# Shaping a nanobody against the toxin RelE

How does a binder cover a greasy patch while satisfying the charges around it? That is the problem posed by this site on RelE, an addiction module toxin from Mucilaginibacter. Its strands and loops present several phenylalanines, whose rings suit close nonpolar packing, alongside acidic and basic side chains that need water or a polar partner.

The target sequence is: MYRLVVLKSAAEDIKESAKWYEEQKEGLGKRFKSQVLHKLNNVQRNPLLYAVKFSEQFRFAQVDVFPFLIVFEIVGDEVRVNSVFHTSRNPSRF

Our starting binder is a nanobody of 117 residues: QVQLVESGGGLVQAGDSLRLSCAASGRTFDIVAMGWFRQAPGKERERVASILMKTDRTDYADSVKGRFTISRDNAKRTLYLQMNTLKPEDTAVYYCAAMVGLDTVYWGQGTQVTVSS

Computed backbone of the complex, before any changes:
């Protein structure tokens, strides 16, 4: 039903984090990407299961195994993925 | 954990501007989103504006779009709300809030904004 759109910023987030994990251990970057894709498939199928939080727009999905959040919005018939970021590596940038 | 202190409220006339500030302290590095909420007497607290800290994406209540602007200063660990063209219906206690992870929200004690006609 919904079209999944991974915005450039989110694609860069995924690539950057996967590269970092692969540098830590062979195969870990691949596992990270696999978990992100799995969650994105779930979001695409049932995006309304992830309630808006703190806003009327932003929805959050927790990546399994890895301490990452996927931030997305529903715009018309699209699920637009804005970012994929680590919850404990200074997401506030404060 | 996270402490939030609002300032900048006061009594102003319709059409005036105010800027609210929210100083954040404590373990602020885990904050995922921040926002401004308000509560008028006898009403439920409502969201005014929010910002995603990673990307600076913002969201505004329809009643304030075009008049209010949320922003922040990372060096000062401070969130702002610029309120222009104030109306009597904007009268409320304004609260700063910070979301940590998916489920934890910290609140400030609030600052009163009163807009007379």
């Amino acid at each position: 039903m919904y079209r999944l759109v991974v915005l450039k910023s989110a694609a860069e987030d995924i690539k950057e984090s996967a590269k970092w994990y692969e540098e830590q251990k062979e195969g870990l970057g691949k596992r990270f990407k696999s978990q992100v894709l799995h969650k994105l498939n779930n979001v695409q199928r049932n995006p309304l299961l992830y309630a808006v939080k703190f806003s009327e727009q932003f929805r959050f999905a927790q990546v399994d195994v890895f301490p990452f959040l996927i931030v997305f919005e529903i715009v018309g018939d699209e699920v637009r993925v804005n970012s994929v970021f680590h919850t404990s590596r200074n997401p506030s940038r404060f | 954990q996270v402490q939030l202190v609002e300032s900048g409220g006061g009594l102003v006339q319709a059409g005036d501007s105010l800027r609210l500030s929210c100083a954040a302290s404590g373990r602020t590095f885990d904050i995922v989103a921040m926002g401004w909420f308000r509560q008028a007497p006898g009403k439920e607290r409502e969201r005014v504006a929010s910002i995603l800290m990673k990307t600076d994406r913002t969201d505004y209540a329809d009643s304030v779009k075009g008049r209010f602007t949320i922003s922040r200063d990372n060096a000062k660990r401070t969130l702002y709300l610029q309120m222009n063209t104030l109306k009597p219906e904007d009268t409320a206690v304004y609260y700063c809030a910070a979301m940590v992870g998916l489920d934890t929200v910290y609140w400030g004690q609030g600052t009163q904004v009163t807009v007379s006609s």

Numbering runs sequentially along each chain, without an antibody scheme. Structures and outcomes alike are computed rather than measured, so read every effect on binding as a prediction.

At the start, the binder's framework and its three binding loops, CDR1 to CDR3, gather around target Phe54. CDR1 and CDR2 also hold the target's tail, from Asn90 to Phe94. Each round alters the best design so far, which we call the reference.

## 1. p.Ser50Tyr + p.Thr58Asn + p.Ala97Met

Q: If we made p.Ser50Tyr + p.Thr58Asn + p.Ala97Met, would the binder lose grip?

A: Yes, its predicted grip loosens greatly, and the reference stays. In the reference, binder Ser50 (CDR2) and Ala97 (CDR3) both lie against target Phe54, with Ser50 hydrogen bonding to its backbone. Binder Thr58 only grazes the target. The variant cannot be placed reliably, so its contacts are unknown. Two large side chains may crowd the ring, but we cannot separate the changes.

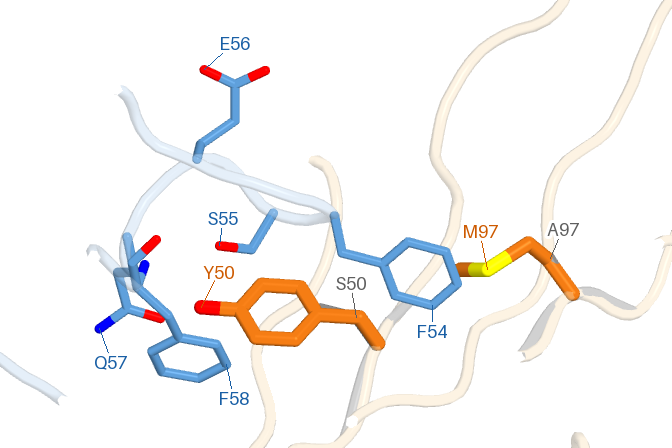
p.Ser50Tyr + p.Ala97Met is overlaid on the earlier pose near target Phe54 and Phe58, with old side chains gray, new ones orange and target residues blue. The close-ups each come from a single predicted structure, whose polar contacts are dashed; the description keeps to bonds found in a majority of the models.

## 2. p.Phe29Ser + p.Val32Phe + p.Asp56Gly

Q: How does p.Phe29Ser + p.Val32Phe + p.Asp56Gly bind compared with the reference?

A: It is predicted to bind far more weakly, and is dropped. In CDR1, Ser29 gives up the phenylalanine's packing against target Asn90, and three hydrogen bonds from this loop to target Ser92 disappear. Binder Phe32 keeps target Phe85 but trades Pro91 for Phe60 and Leu69. In CDR2, Gly56 loses the salt bridge to target Arg93. A loosened hold on the tail may contribute.

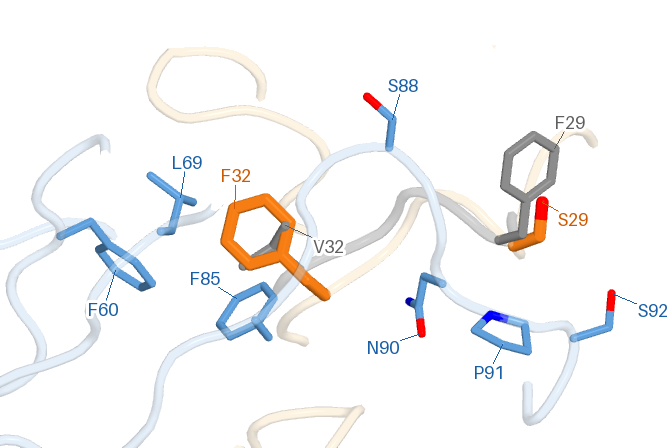
p.Phe29Ser + p.Val32Phe is shown with target Phe60, Phe85, Asn90 and Ser92.

## 3. p.Ile31Val + p.Gly35Arg + p.Thr55Asp

Q: What do you predict for complex formation with p.Ile31Val + p.Gly35Arg + p.Thr55Asp?

A: It is predicted to be strongly disfavoured, so the reference stands. Binder Ile31 (CDR1) contacts target Ser92 and Phe94, while binder Thr55 (CDR2) brushes target Ser83 and Arg93. Binder Gly35 (CDR1) sits just beside target Phe54, where a long, charged arginine may not fit. Without a dependable arrangement for the variant, that remains a guess.

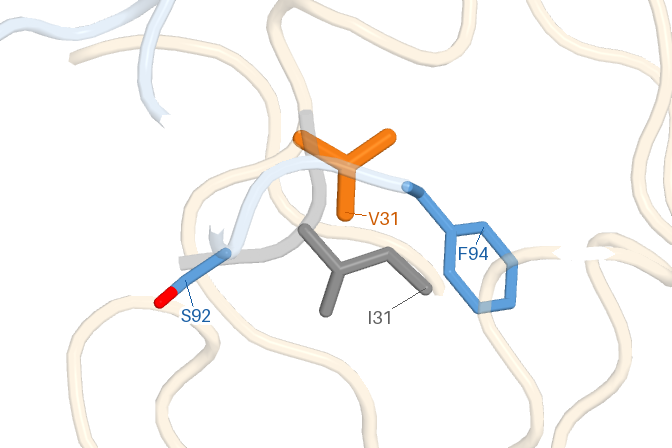
p.Ile31Val is shown with target Ser92 and Phe94.

## 4. p.Phe29Ile + p.Ser50Gln + p.Asp103Glu

Q: Before p.Phe29Ile + p.Ser50Gln + p.Asp103Glu goes on an order sheet, does it hurt binding?

A: Yes, predicted binding suffers badly, and nothing is kept. Binder Ile29 retains target Asn90 but loses the hydrogen bond to Ser92. Glu103 (CDR3) preserves the salt bridge to target Lys53. Binder Gln50 spreads across target Phe54, Ser55 and Phe58 without serine's bond to the backbone, and binder Asp59 loses its bond to the backbone of target Glu56. The longer side chain at 50 may push this target loop away.

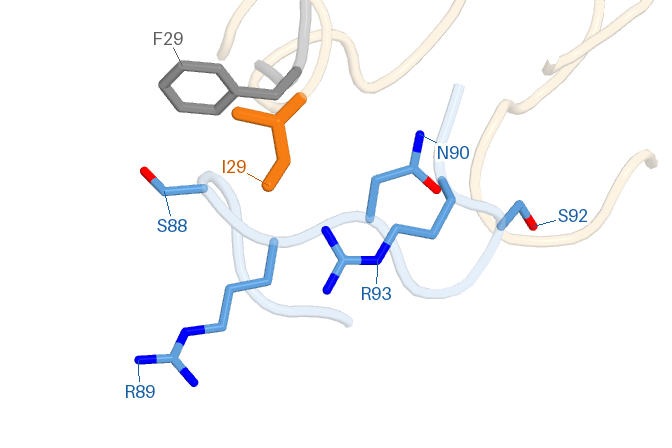
p.Phe29Ile is shown with target Asn90, Ser92 and Arg93.

## 5. p.Phe29Ile + p.Lys54Arg + p.Asp56Gly

Q: What does p.Phe29Ile + p.Lys54Arg + p.Asp56Gly do to the strength of the complex?

A: It strengthens the modelled complex and becomes the reference. Binder Lys54 (CDR2) contacts target Phe85, Pro91 and Arg93. Arg54 keeps Phe85, adds Ser83 and reaches the target's helix, bonding to the Ser9 backbone and forming salt bridges with Glu12 and Asp13. Arginine's broad, positive tip suits such clustered oxygens.

Meanwhile, binder Gly56 gives up target Arg93, binder Ile29 leaves target Asn90, and CDR1 loses its bonds to target Ser92. Those bonds evidently can be spared here, though no single change can claim the gain.

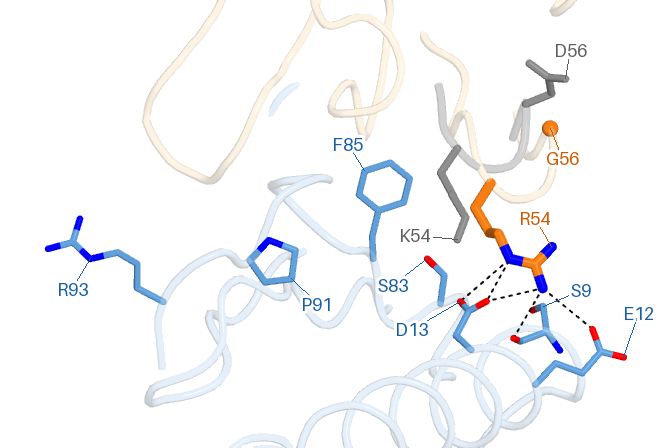
p.Lys54Arg + p.Asp56Gly is shown with target Ser9, Glu12, Asp13 and Arg93.

## 6. p.Ile29Phe + p.Asp30Ser + p.Arg54Lys

Q: Would a binder carrying p.Ile29Phe + p.Asp30Ser + p.Arg54Lys lose grip?

A: No, its predicted grip stays about the same, and the reference is retained. Binder Lys54 keeps the salt bridge to target Asp13 but lets go of Glu12 and Ser9. In CDR1, Phe29 now rests against target Ser88, and Ser30 stays peripheral. Either arginine's extra contacts matter little, or the other changes compensate.

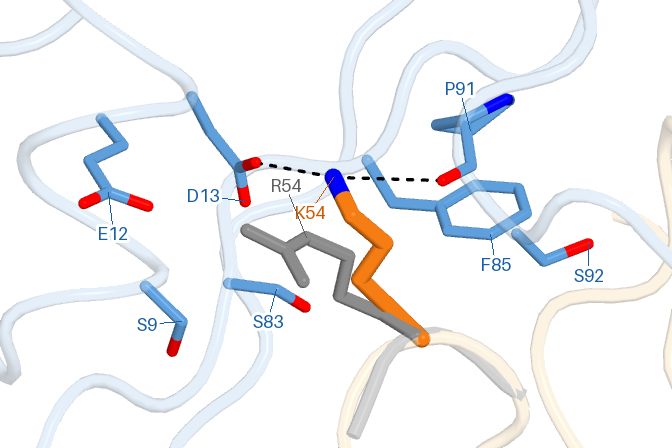
p.Arg54Lys is shown with target Ser9, Glu12 and Asp13.

## 7. p.Arg27Pro + p.Ile31Leu + p.Thr55Met

Q: How does binding by p.Arg27Pro + p.Ile31Leu + p.Thr55Met compare with the reference?

A: It is predicted to be much weaker, and the variant is discarded. In CDR1, Pro27 loses arginine's hydrogen bond to target Ser88, and Leu31 loses a faint touch on target Phe85. Binder Met55 lies against target Asn82 and Ser83 but lacks threonine's hydrogen bond to Asn82. Binder Arg54 also releases target Ser9 and Glu12. These polar losses may add up, and proline may distort its loop.

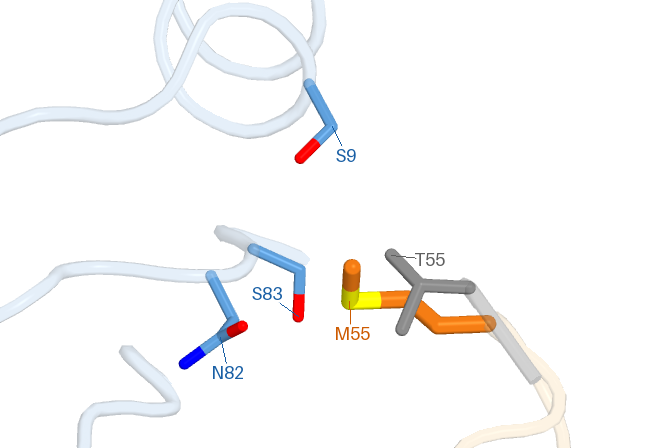
p.Thr55Met is shown with target Ser9, Asn82 and Ser83.

## 8. p.Arg27Lys + p.Asp30Asn + p.Leu52Glu

Q: How should p.Arg27Lys + p.Asp30Asn + p.Leu52Glu affect complex formation?

A: Formation is predicted to be disfavoured, so the reference remains. Binder Leu52 (CDR2) nestles among target Phe58, Phe60, Val71 and Asn82. Glutamate keeps only Phe58 and Val71, and burying its charge there is probably costly. Binder Lys27 also loses the hydrogen bond to target Ser88, against which binder Asn30 now rests.

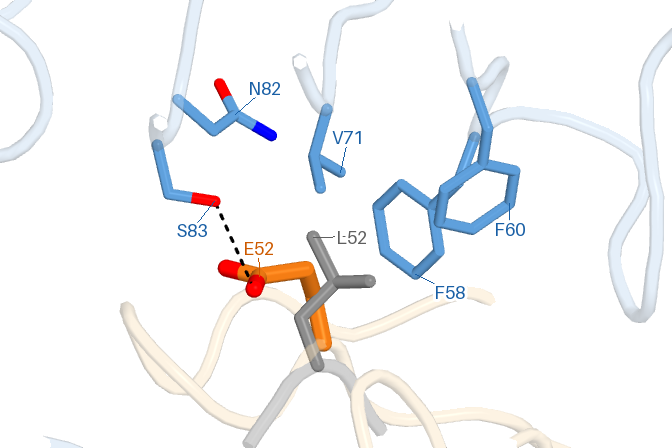
p.Leu52Glu is shown with target Phe58, Phe60 and Val71.

## 9. p.Asp30Ala

Q: Before we order p.Asp30Ala, does it hurt binding?

A: No, it helps predicted binding and joins the reference. Binder Asp30 skims target Phe85, Thr87, Ser88 and Arg89, while alanine skims only the first two. No new contact explains the gain. Perhaps alanine avoids the cost of stripping water from an unpaired charge.

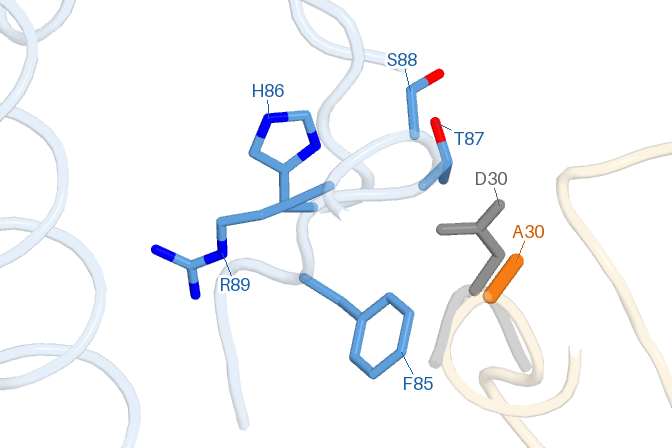
p.Asp30Ala is shown with target Phe85 through Arg89.

## 10. p.Val32Met

Q: What does p.Val32Met do to the strength of the complex?

A: It greatly weakens the modelled complex and is not kept. Binder Val32 fits against target Phe60 and Phe85. Methionine adds target Leu69, but binder Leu52 and Thr55 lose their packing with target Asn82. This lone change suggests that position 32 has little room for extra bulk, in keeping with round 2.

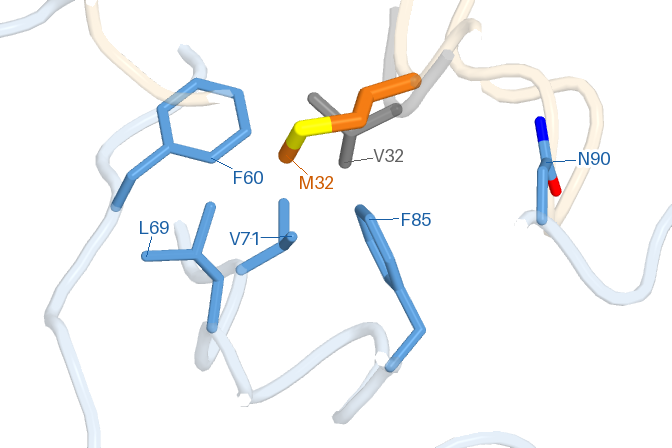
p.Val32Met is shown with target Phe60, Leu69 and Phe85.

## 11. p.Val105Ser

Q: If we made p.Val105Ser, would the binder lose grip?

A: No, its expected grip is about the same, and the reference keeps valine. Either side chain at this CDR3 position meets target Phe54. Binder Ala33 loses that ring, while binder Ala24, Met34 and Met53 gain target Phe94. Position 105 seems not to require a nonpolar residue.

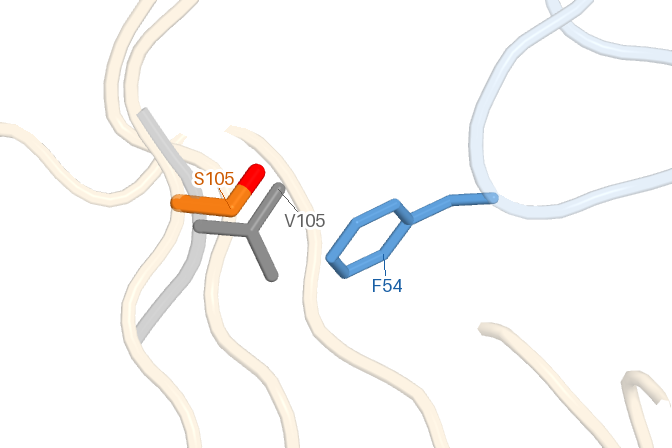
p.Val105Ser is shown with target Phe54.

## 12. p.Ile31Ser + p.Ala33Ile + p.Val105Ser

Q: How does p.Ile31Ser + p.Ala33Ile + p.Val105Ser bind relative to the reference?

A: It is predicted to bind more tightly, and all three changes carry forward. In CDR1, Ala33 reaches only target Phe54, whereas Ile33 spans Phe54, Phe58 and Phe60. Binder Arg47 and Ser50 also gain packing against target Phe54. Binder Ser31 grazes target Phe85 as isoleucine does, and binder Ser105 only brushes target Phe54.

A branched hydrocarbon filling space among rings is the likeliest explanation, since p.Val105Ser alone is neutral, but p.Ala33Ile is not tested by itself.

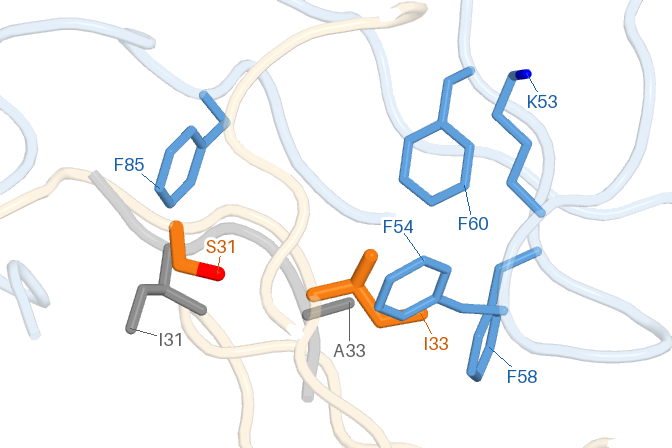
p.Ile31Ser + p.Ala33Ile is shown with target Phe54, Phe58, Phe60 and Phe85.

## 13. p.Ala30Ser + p.Val32Leu + p.Met53Trp

Q: What do you predict for complex formation with p.Ala30Ser + p.Val32Leu + p.Met53Trp?

A: It is predicted to be heavily disfavoured, and the reference holds. Binder Ser30 keeps target Phe85. Binder Leu32 adds target Val71, but Leu102 (CDR3) loses target Phe60. Trp53 (CDR2) scarcely reaches target Phe94, which methionine lies against. Excess bulk at 32 is again a suspect, though tryptophan may share the blame.

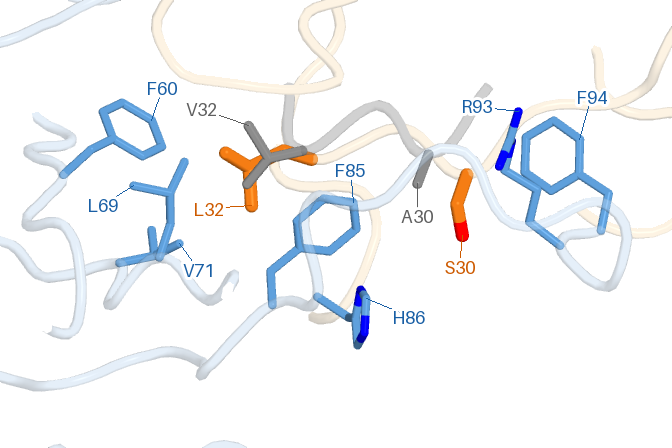
p.Ala30Ser + p.Val32Leu is shown with target Phe60, Val71 and Phe85.

## 14. p.Leu52Arg + p.Arg57Asn + p.Asp59Ser

Q: Before we order p.Leu52Arg + p.Arg57Asn + p.Asp59Ser, does it hurt binding?

A: Yes, predicted binding suffers severely, and the variant is set aside. All three original CDR2 residues lean on target Phe58. Binder Arg57 also pairs with target Glu73, and binder Asp59 hydrogen bonds to target Glu56 and Gln57. The variant has no trustworthy placement, but a penalty for charge at 52 would fit round 8 as well.

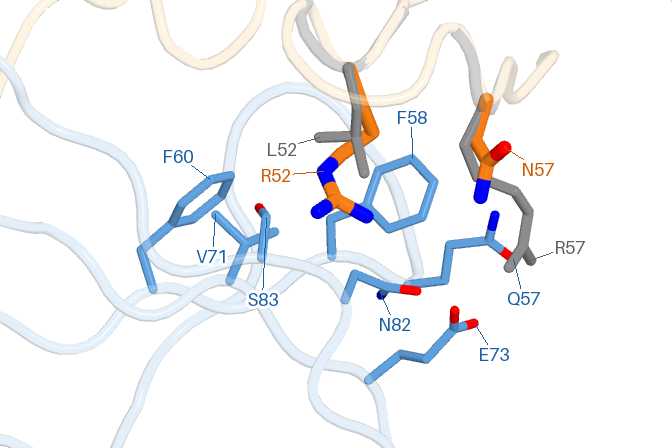
p.Leu52Arg + p.Arg57Asn is overlaid on the earlier pose near target Phe58, Val71 and Glu73.

## 15. p.Arg57Thr

Q: What does p.Arg57Thr do to the strength of the complex?

A: Nothing notable is predicted, so arginine stays. Binder Thr57 still lies against target Phe58 but forfeits the salt bridge to Glu73. That charge pair apparently adds little, perhaps because water serves both partners nearly as well.

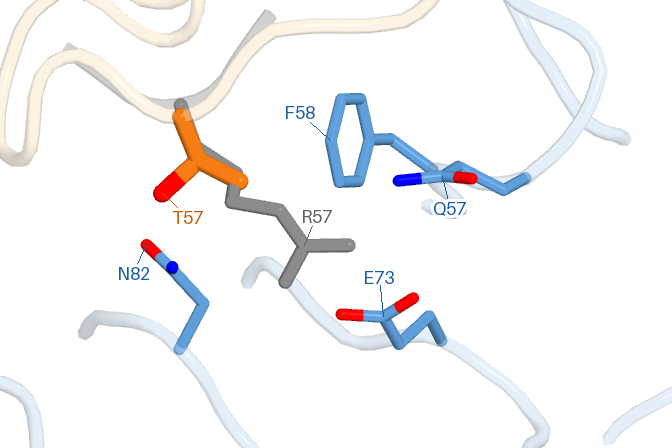
p.Arg57Thr is shown with target Phe58 and Glu73.

## 16. p.Ala30Tyr + p.Arg57Gln + p.Asp59Ile

Q: Would a binder carrying p.Ala30Tyr + p.Arg57Gln + p.Asp59Ile lose grip?

A: Yes, its predicted grip loosens, and the reference is unchanged. Binder Tyr30 trades target Phe85 for Ser88, Arg89 and Pro91. Binder Gln57 replaces the salt bridge with hydrogen bonds to target Glu73 and Asn82. Binder Ile59 lacks aspartate's bonds to target Glu56 and Gln57, and binder Ser50 loses its bond to target Phe54. Losing these anchors on one target loop plausibly contributes.

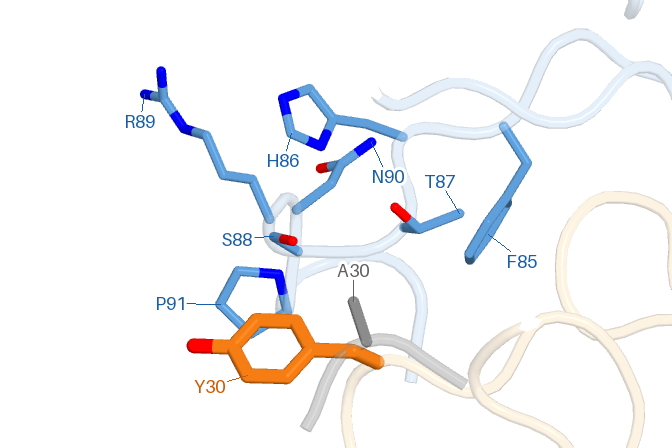
p.Ala30Tyr is shown with target Phe85, Ser88, Arg89 and Pro91.

## What this target wants

The best design comes from round 12 and is predicted to bind far better than the start. It carries p.Phe29Ile + p.Asp30Ala + p.Ile31Ser + p.Ala33Ile + p.Lys54Arg + p.Asp56Gly + p.Val105Ser, and its interface is modelled with confidence.

Its sequence is: QVQLVESGGGLVQAGDSLRLSCAASGRTIASVIMGWFRQAPGKERERVASILMRTGRTDYADSVKGRFTISRDNAKRTLYLQMNTLKPEDTAVYYCAAMVGLDTSYWGQGTQVTVSS

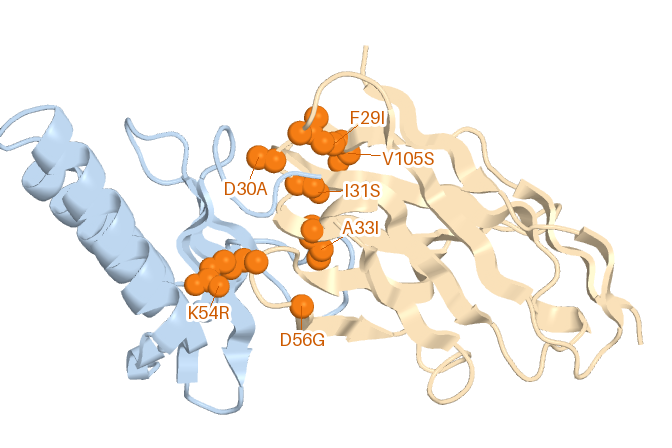
The final complex is shown with the target pale blue, the binder pale orange and side chains that differ from the start as orange spheres.

The predictions favour well-fitted nonpolar cover for target Phe54, Phe58, Phe60 and Phe85, supplied by binder Val32, Ile33, Phe37, Leu52, Ala97, Met99 and Leu102. Binder Ile29, Met34 and Met53 help hold target Phe94. Around this core, they favour a small hydrogen-bonding residue at binder position 50, aspartate at 59, a positive side chain at 54 facing the target's acidic helix residues, and alanine over aspartate at 30. Binder positions 57 and 105 tolerate smaller polar residues.

The clearest thing to avoid is a side chain larger than valine at binder position 32. Less certainly, because those changes come in groups, the predictions also argue against charge at 52, bulk at 35, 50 or 97, and giving up hydrogen bonds to the target loop around Phe54.